The target is an HPr-rel-A system PqqD family protein from unclassified Candidatus Cloacimonadota.

Target sequence: MKTDKMKQLAISENGFIFDPETGYSYNVNETGHAIFKLLQKGMDKEAIAEQVIAEFDISKDHFDNDYEHFIQMLEALDLVEED

Starting nanobody, numbered sequentially along the chain: EVQLQASGGGLVQAGGSLRLSCAASGRGVSSYTMAWFRQAPGKEREFVTAIDSRGLISSYTDSVKGRFTISRDNAKNTVYLEMNSLKPEDTAVYYCATARLGSRGLRLPPEDVDYWGQGTQVTVSS

Folding the sequences together gives this model.
């Protein structure tokens, strides 16, 4: 997964993202916001899981499903690239 | 087979608010991206907003950002569109739509839609 583009995007406190290349706007919920910010810092899935599970008090399975789906959505939106 | 039933349209004055609902039924509907499109008279149907199947991320066309909010309740298989600060230009028939994961995420051209609902009329008077 290549994150160069998403690292250049600003994300608001409320989870708002504007992509100036396409003109599209996105909003992420609290979980998506946390994952997005940690991806911008270059953290891997295991490190992100530790923080998100602790912060939101969710199961590992719940996190895994949200994380994998979120990555698929970011790829489909051309905000990250597949390796 | 997925079926979609949109409701909540009506007549409202400019600056007003409406909430649209789209009830979905059918096998696997909880794994679908849900979207709203609209069609003004004499114009092509256009994308308005979409939300992923888990509710993690949503997208909006430029003309409605900051005014419209999409949300979903997967326990009820229902998606909502909160429309605030309505303008006469928002007058259209609003359609809910679905696509499976892997059909371009949240940017749905009309040809990638798997199922369309019946429309609900929104009319915004000046």
């Amino acid at each position: 997964m290549k994150t160069d583009k998403m690292k250049q995007l600003a994300i608001s406190e409320n989870g708002f993202i504007f992509d100036p290349e396409t003109g599209y706007s996105y909003n992420v919920n609290e979980t998506g916001h946390a994952i997005f910010k940690l991806l911008q810092k270059g953290m891997d899935k295991e490190a992100i899981a530790e923080q998100v599970i602790a912060e939101f008090d969710i199961s590992k399975d719940h996190f895994d499903n949200d994380y994998e789906h979120f990555i698929q959505m970011l790829e489909a939106l051309d905000l990250v690239e597949e390796d | 087979e997925v079926q979609l039933q949109a409701s909540g349209g009506g007549l409202v004055q400019a600056g007003g608010s409406l909430r649209l609902s789209c009830a979905a039924s059918g096998r696997g509907v909880s794994s679908y991206t849900m979207a709203w499109f609209r069609q003004a008279p004499g114009k092509e149907r256009e994308f308005v907003t979409a939300i992923d199947s888990r509710g993690l991320i949503s997208s909006y066309t430029d003309s409605v950002k900051g005014r419209f909010t999409i949300s979903r309740d997967n326990a009820k298989n229902t998606v909502y569109l909160e429309m605030n600060s309505l303008k006469p230009e928002d007058t259209a028939v609003y359609y809910c739509a679905t696509a499976r994961l892997g059909s371009r995420g949240l940017r749905l051209p009309p040809e990638d839609v798997d199922y369309w609902g019946q429309g609900t009329q929104v009319t915004v008077s000046s």

All structures and binding effects described here are computed predictions, not measurements.

The first mutant combines I57L in the binder's CDR2 with A99W in CDR3, and is predicted to bind more weakly than the starting design. I57 rests against target Y26, V28 and M73; leucine keeps Y26 and V28 but trades M73 for F70 and L77. Position 99 makes no lasting target contact as either residue. The contacts do not explain the decline, and the starting design remains the running best.

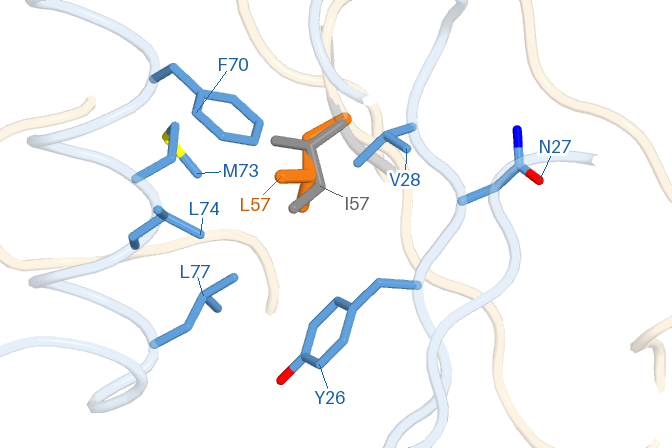
I57L among target Y26, V28, F70, M73 and L77, with the old side chain gray, the new one orange and target residues blue. These views use one predicted model apiece and draw its polar contacts as dashes; only those that persist from model to model count as bonds in the text.

With D52L, R54K and S58D, all in CDR2, the nanobody is predicted to bind far more weakly. In the running best, D52 hydrogen-bonds to target H69 and touches M73, R54 forms a salt bridge with target D66, and the S58 backbone pairs with that of target N27. The mutant has no reliably modelled binding orientation. Disturbing these polar contacts is a plausible cause, though no single change can be blamed.

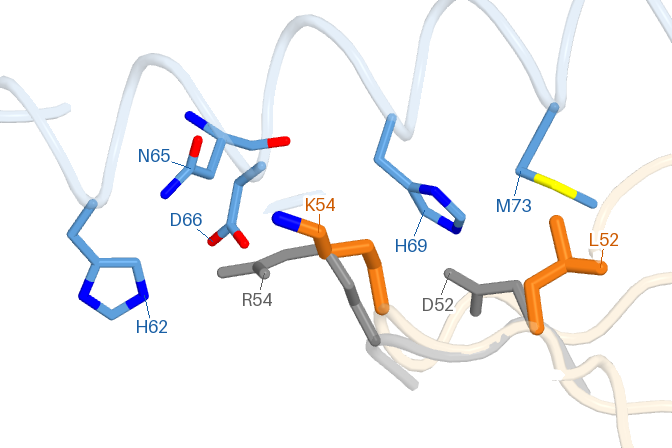
R54K and D52L, overlaid on the earlier design's pose, near target H62, N65, D66, H69 and M73.

Pairing I57L with L108R in CDR3 gives a mutant predicted to bind far more tightly. Leucine retains the isoleucine's contacts with target Y26, V28 and M73 and extends to F70, L74 and L77, a hydrophobic patch suited to an aliphatic side chain. R108 only grazes target D78, whereas L108 had no steady partner. Elsewhere, binder T33 meets target M73, framework F47 meets target Y24, and R54 gains a hydrogen bond to target H62, while D52 loses its bond to target H69. Since I57L also appeared in the first mutant, its effect probably depends on its companions. Both changes enter the running best.

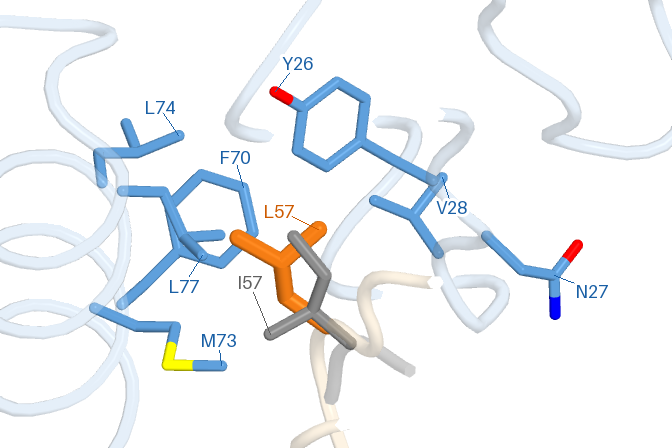
I57L with target Y26, V28, F70, M73, L74 and L77.

The CDR2 mutant D52S with L56F is predicted to bind much more weakly. Beforehand, D52 lies against target M73, while L56 pairs its backbone with target N29 and fits its side chain among target T31, D66 and F70. A rigid phenyl ring may be too large for that space, but the mutant complex is too uncertain to separate this from the change at 52.

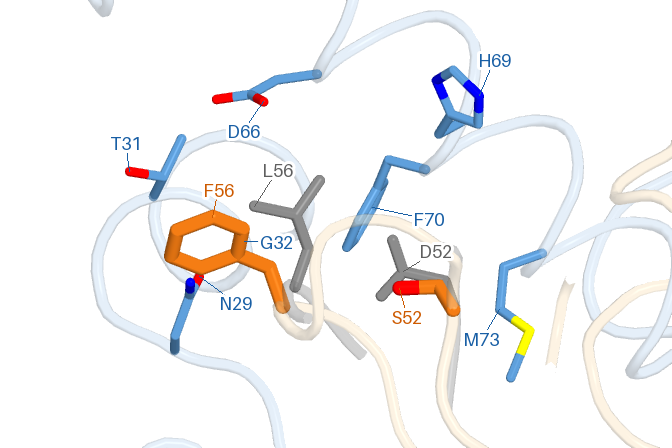
L56F and D52S, overlaid on the earlier design's pose, near target N29, T31, D66, F70 and M73.

When S53Q in CDR2 accompanies L106W in CDR3, the binder is predicted to bind far more weakly. S53 hydrogen-bonds to target H69, and L106 touches target M73, A76 and L77, with a backbone bond to A76. Both replacements are larger, which suggests crowding against the target's helix, although no dependable arrangement emerges to show it.

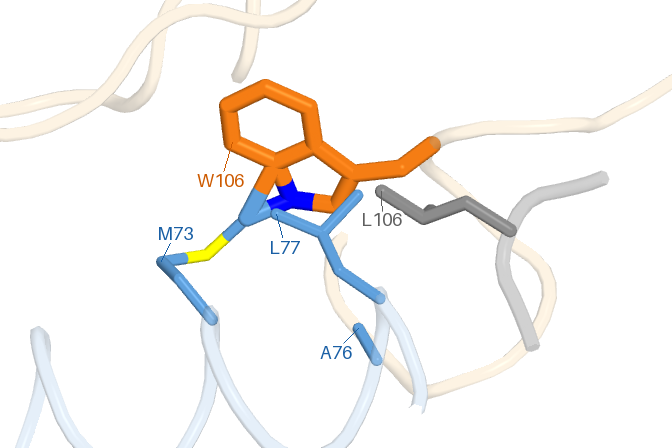
L106W beside target M73, A76 and L77.

S59M in CDR2 and L106I together yield a mutant predicted to bind more weakly. Methionine adds target Y24 to the serine's contacts with Y26 and L77. I106, however, only brushes target L77, giving up the leucine's packing on M73 and A76 and its backbone bond. Binder L57 also loses target L74, and R54 its bond to target H62. These losses may outweigh the added hydrophobic contact.

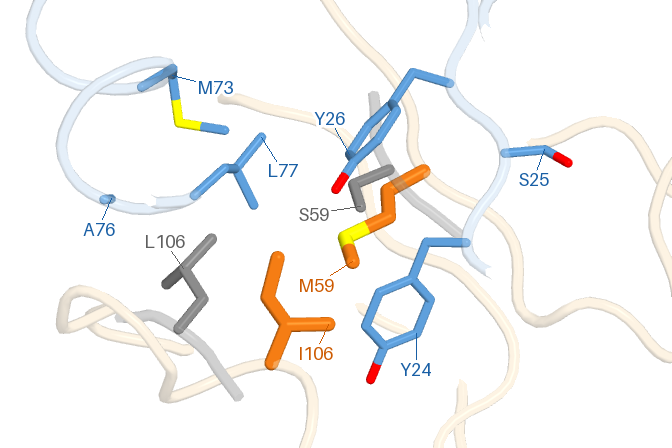
S59M and L106I with target Y24, Y26, M73, A76 and L77.

A mutant carrying S58A and the CDR3 changes L101G and R107G is predicted to bind far more weakly. A58 preserves the backbone bond to target N27. Glycine, having no side chain, cannot replace L101 against target Q72, or R107, which lies along target Y24, Y26 and L77 and hydrogen-bonds to Y26 and the L77 backbone. Binder R108 picks up target Y24, apparently without making up for the lost contacts or a possibly more flexible loop.

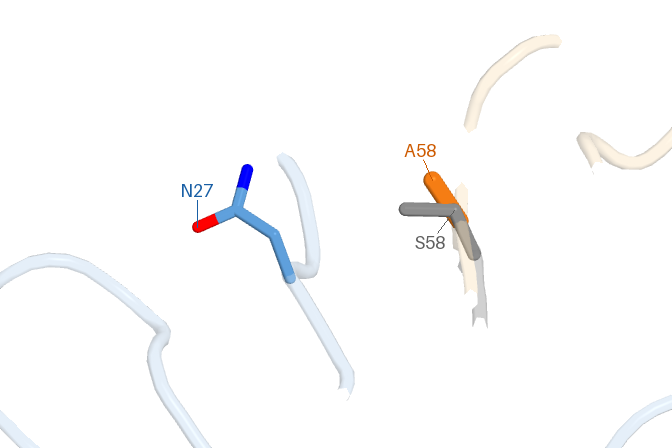
S58A next to target N27.

With S58D and L101F, the nanobody is predicted to bind much more weakly. Locally, both residues gain: D58 adds hydrogen bonds to target N27 beyond the existing backbone pairing, and F101 reaches target H69 as well as Q72. Meanwhile, binder L57 loses target L74 and L77. New contacts may therefore be poor compensation for looser packing in the hydrophobic patch.

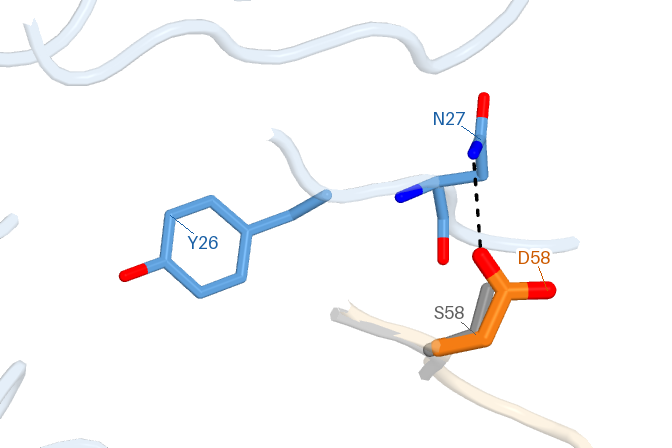
S58D beside target Y26 and N27.

The combination of L57I, S58T and R107V is predicted to bind far more weakly. Isoleucine, branched closer to the backbone than leucine, no longer reaches target V28 or L74. T58 keeps the backbone bond to target N27, but the short V107 holds none of the arginine's contacts. Binder T33 and F47 also disengage, despite new hydrogen bonds from D52 and S59. The losses at both 57 and 107 could contribute.

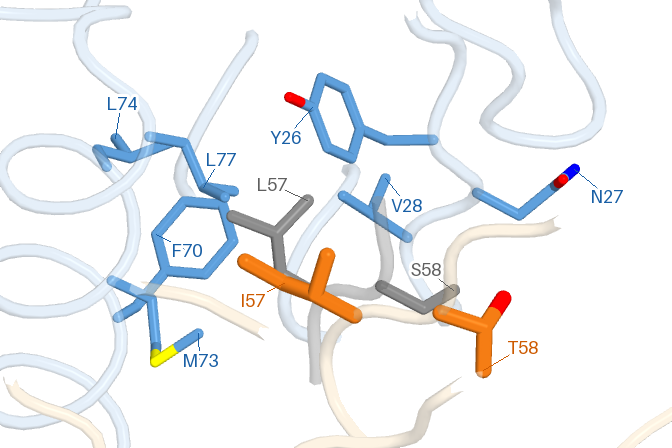
L57I and S58T among target Y26, N27, V28, F70, M73, L74 and L77.

Introducing L57F and L106Y produces a mutant predicted to bind much more weakly. In the running best, both leucines press on target M73 and L77, and with aromatic rings in their place the binder cannot be positioned with confidence. This surface seems to select for size and shape as well as hydrophobicity.

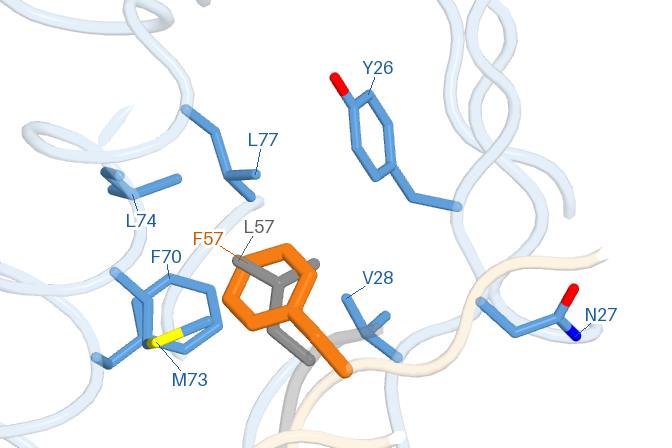
L57F with target Y26, V28, F70, M73, L74 and L77.

The mutant joining S31T in CDR1 to D52L is predicted to bind far more weakly. Binder S31 only skims target H69, while D52 contacts target M73, and the new contacts cannot be reliably assigned. D52L also appeared in an earlier mutant with no settled orientation, which casts suspicion on it without isolating it.

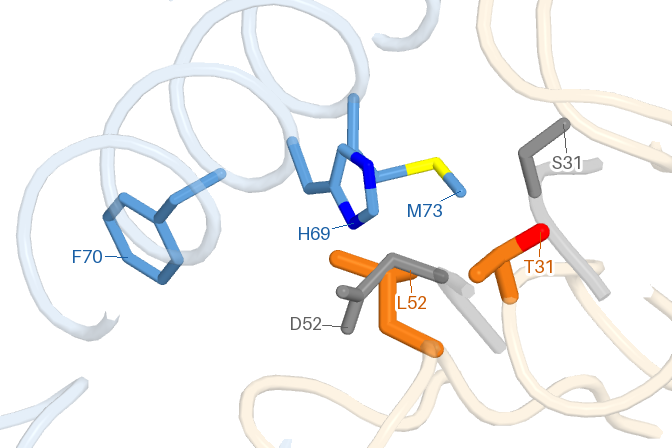
D52L and S31T near target H69, F70 and M73.

Changed at adjacent positions by D52I and S53T, the binder is predicted to bind much more weakly. I52 adds target H69 and F70 to the aspartate's contact with M73, and T53 leans on target H69 in place of the serine's hydrogen bond. Although polar contacts form elsewhere, binder T33, R54 and L56 lose their packing on target M73, H69 and T31, respectively. Neighbouring β-branched residues may distort the fit of CDR2.

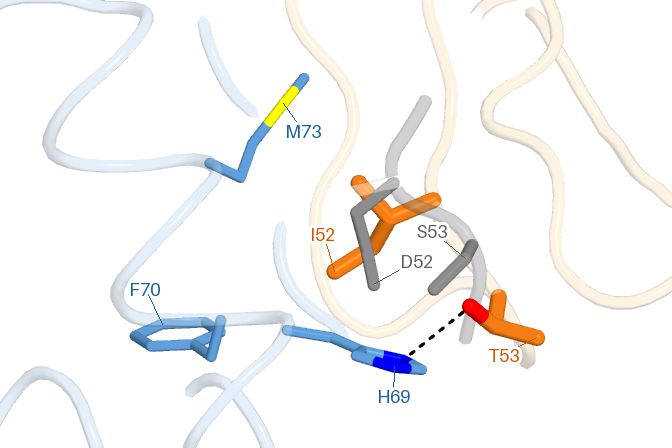
D52I and S53T beside target H69, F70 and M73.

D52L with R54L is predicted to bind far more weakly. R54 normally lies along target N65 and H69, hydrogen-bonds to H62 and pairs its charge with D66. Leucine can supply neither polar interaction, and the modelling finds no convincing complex. Losing that chemistry is a reasonable explanation, though D52L may contribute too.

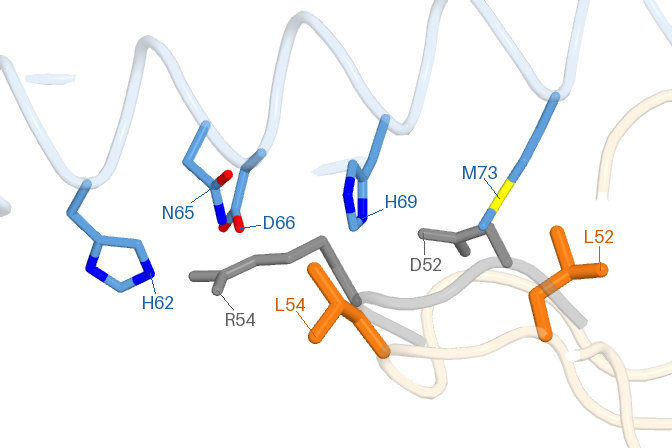
R54L and D52L with target H62, N65, D66, H69 and M73.

Combining S59H with R104K in CDR3 gives a nanobody predicted to bind much more weakly. Histidine adds target Y24 to the serine's Y26 and L77, while lysine loses the arginine's glancing contacts with target E75, A76 and D78. Binder R107 gains a salt bridge to target D78, but T33 and F47 lose their packing and R54 its bond to target H62. As with methionine, extra bulk at 59 may unsettle other contacts.

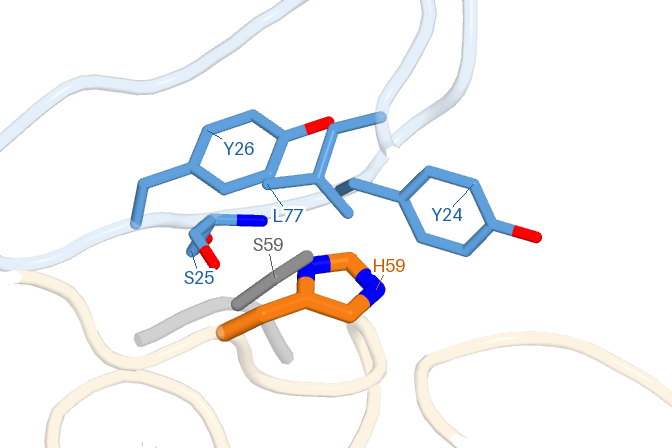
S59H near target Y24, S25, Y26 and L77.

The mutant bearing S31F, S53A and L106V is predicted to bind more tightly. Binder F31, like the serine, only skims target H69, and A53 replaces a hydrogen bond to that histidine with nonpolar contact. V106 keeps target A76 but gives up M73, L77 and the backbone bond. The contacts offer no clear reason for the gain, although compact side chains at 53 and 106 may sit more easily against the helix. All three changes pass into the running best.

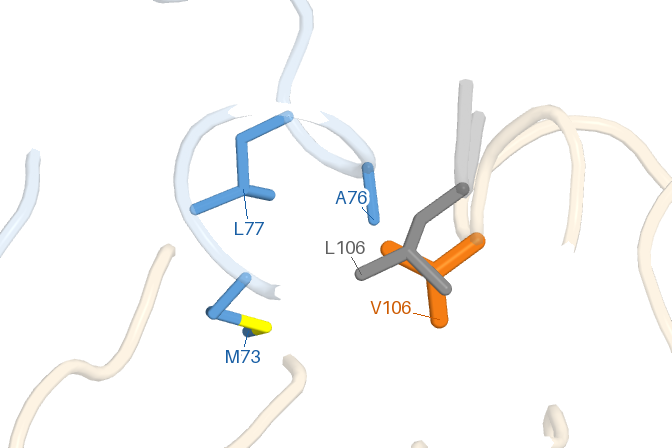
L106V beside target M73, A76 and L77.

With A53S and R107I, the binder is predicted to bind far more weakly. A53 rests on target H69, and R107 lies against target Y24 and L77 while bonding to the L77 backbone; the mutant's own placement is uncertain. Serine at 53 was compatible with earlier well-defined complexes, so losing the arginine is the likelier cause.

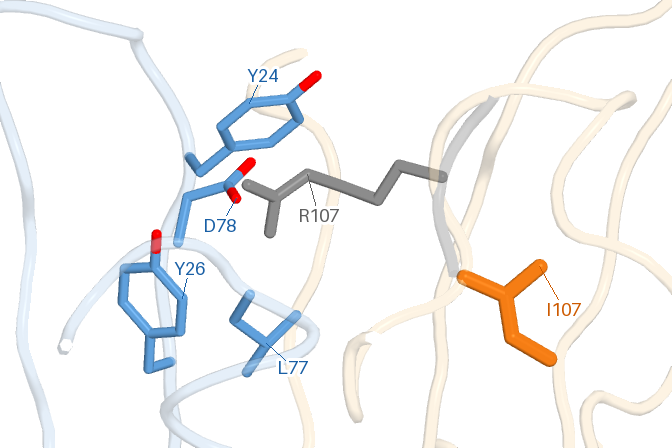
R107I, overlaid on the earlier design's pose, near target Y24, Y26, L77 and D78.

F31R in CDR1 and G55A in CDR2 make a mutant predicted to bind more tightly. Binder position 31 stays in marginal contact with target H69. Where G55 only approaches target N29, A55 hydrogen-bonds to it through the backbone. Alanine restricts backbone motion and may steady the loop, but its share cannot be separated from the arginine's. The running best takes both changes.

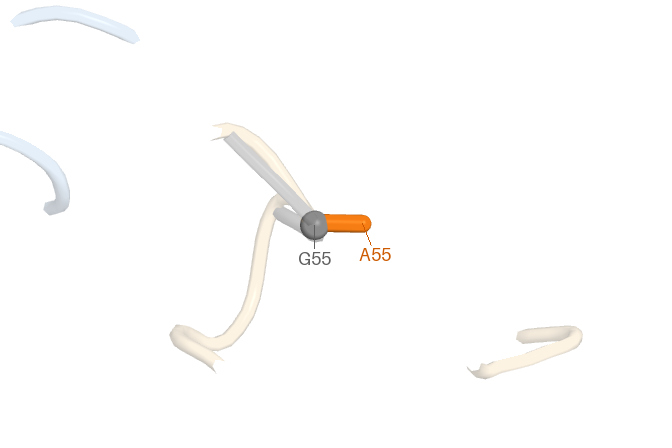
G55A, with no target residue close enough to be drawn.

The CDR3 mutant R104K with R107I is predicted to bind much more weakly. K104 loses the arginine's light contacts with target A76 and the acidic E75, D78 and E82. I107 touches target M73 instead of lying on Y24 and L77 and hydrogen-bonding to Y26. Binder R108 takes over the contacts with both tyrosines, yet this substitute appears insufficient.

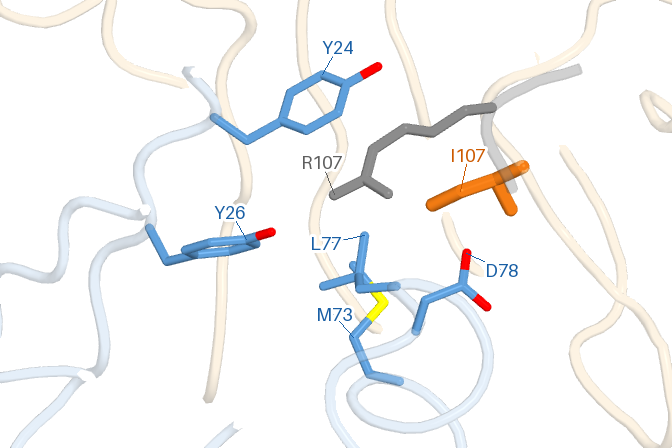
R107I with target Y24, Y26, M73, L77 and D78.

The best design overall carries S31R, S53A, G55A, I57L, L106V and L108R. Its interface is modelled with confidence, and it is predicted to bind far more tightly than the starting nanobody.

Final sequence: EVQLQASGGGLVQAGGSLRLSCAASGRGVSRYTMAWFRQAPGKEREFVTAIDARALLSSYTDSVKGRFTISRDNAKNTVYLEMNSLKPEDTAVYYCATARLGSRGVRRPPEDVDYWGQGTQVTVSS

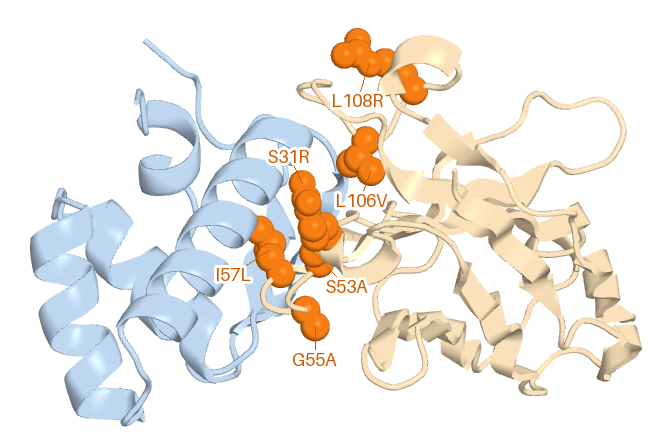
The whole final complex, with the target pale blue, the binder pale orange and side chains that differ from the start as orange spheres.

Against this target, the predictions favor a binder that pairs with the exposed strand and covers the hydrophobic patch between that strand and the neighbouring helix. The backbones of binder A55, L56, S58 and Y60 hydrogen-bond along target N29, N27 and S25. Leucines supply the central packing, L56 against target T31, D66 and F70, and L57 across target Y26, V28, F70, M73, L74 and L77. Arginines flank this core, offering both a long packing surface and a polar tip: R54 engages target H62 and D66, and R107 engages target Y24, Y26 and L77.

Around these anchors, the predictions favor compact binder residues: aspartate at 52, alanine at 53 and 55, serine at 58 and 59, and valine at 106. The arginines at 31 and 108 accompany predicted gains without a clear interface role. Because changes always come in groups, each preference is an inference. The pattern argues against aromatic rings at 56, 57 or 106, extra bulk at 53 or 59, and replacement of D52, R54, S58, R104 or R107. Added local contacts are not favored when they come at the expense of the leucine packing or the arginine hydrogen bonds.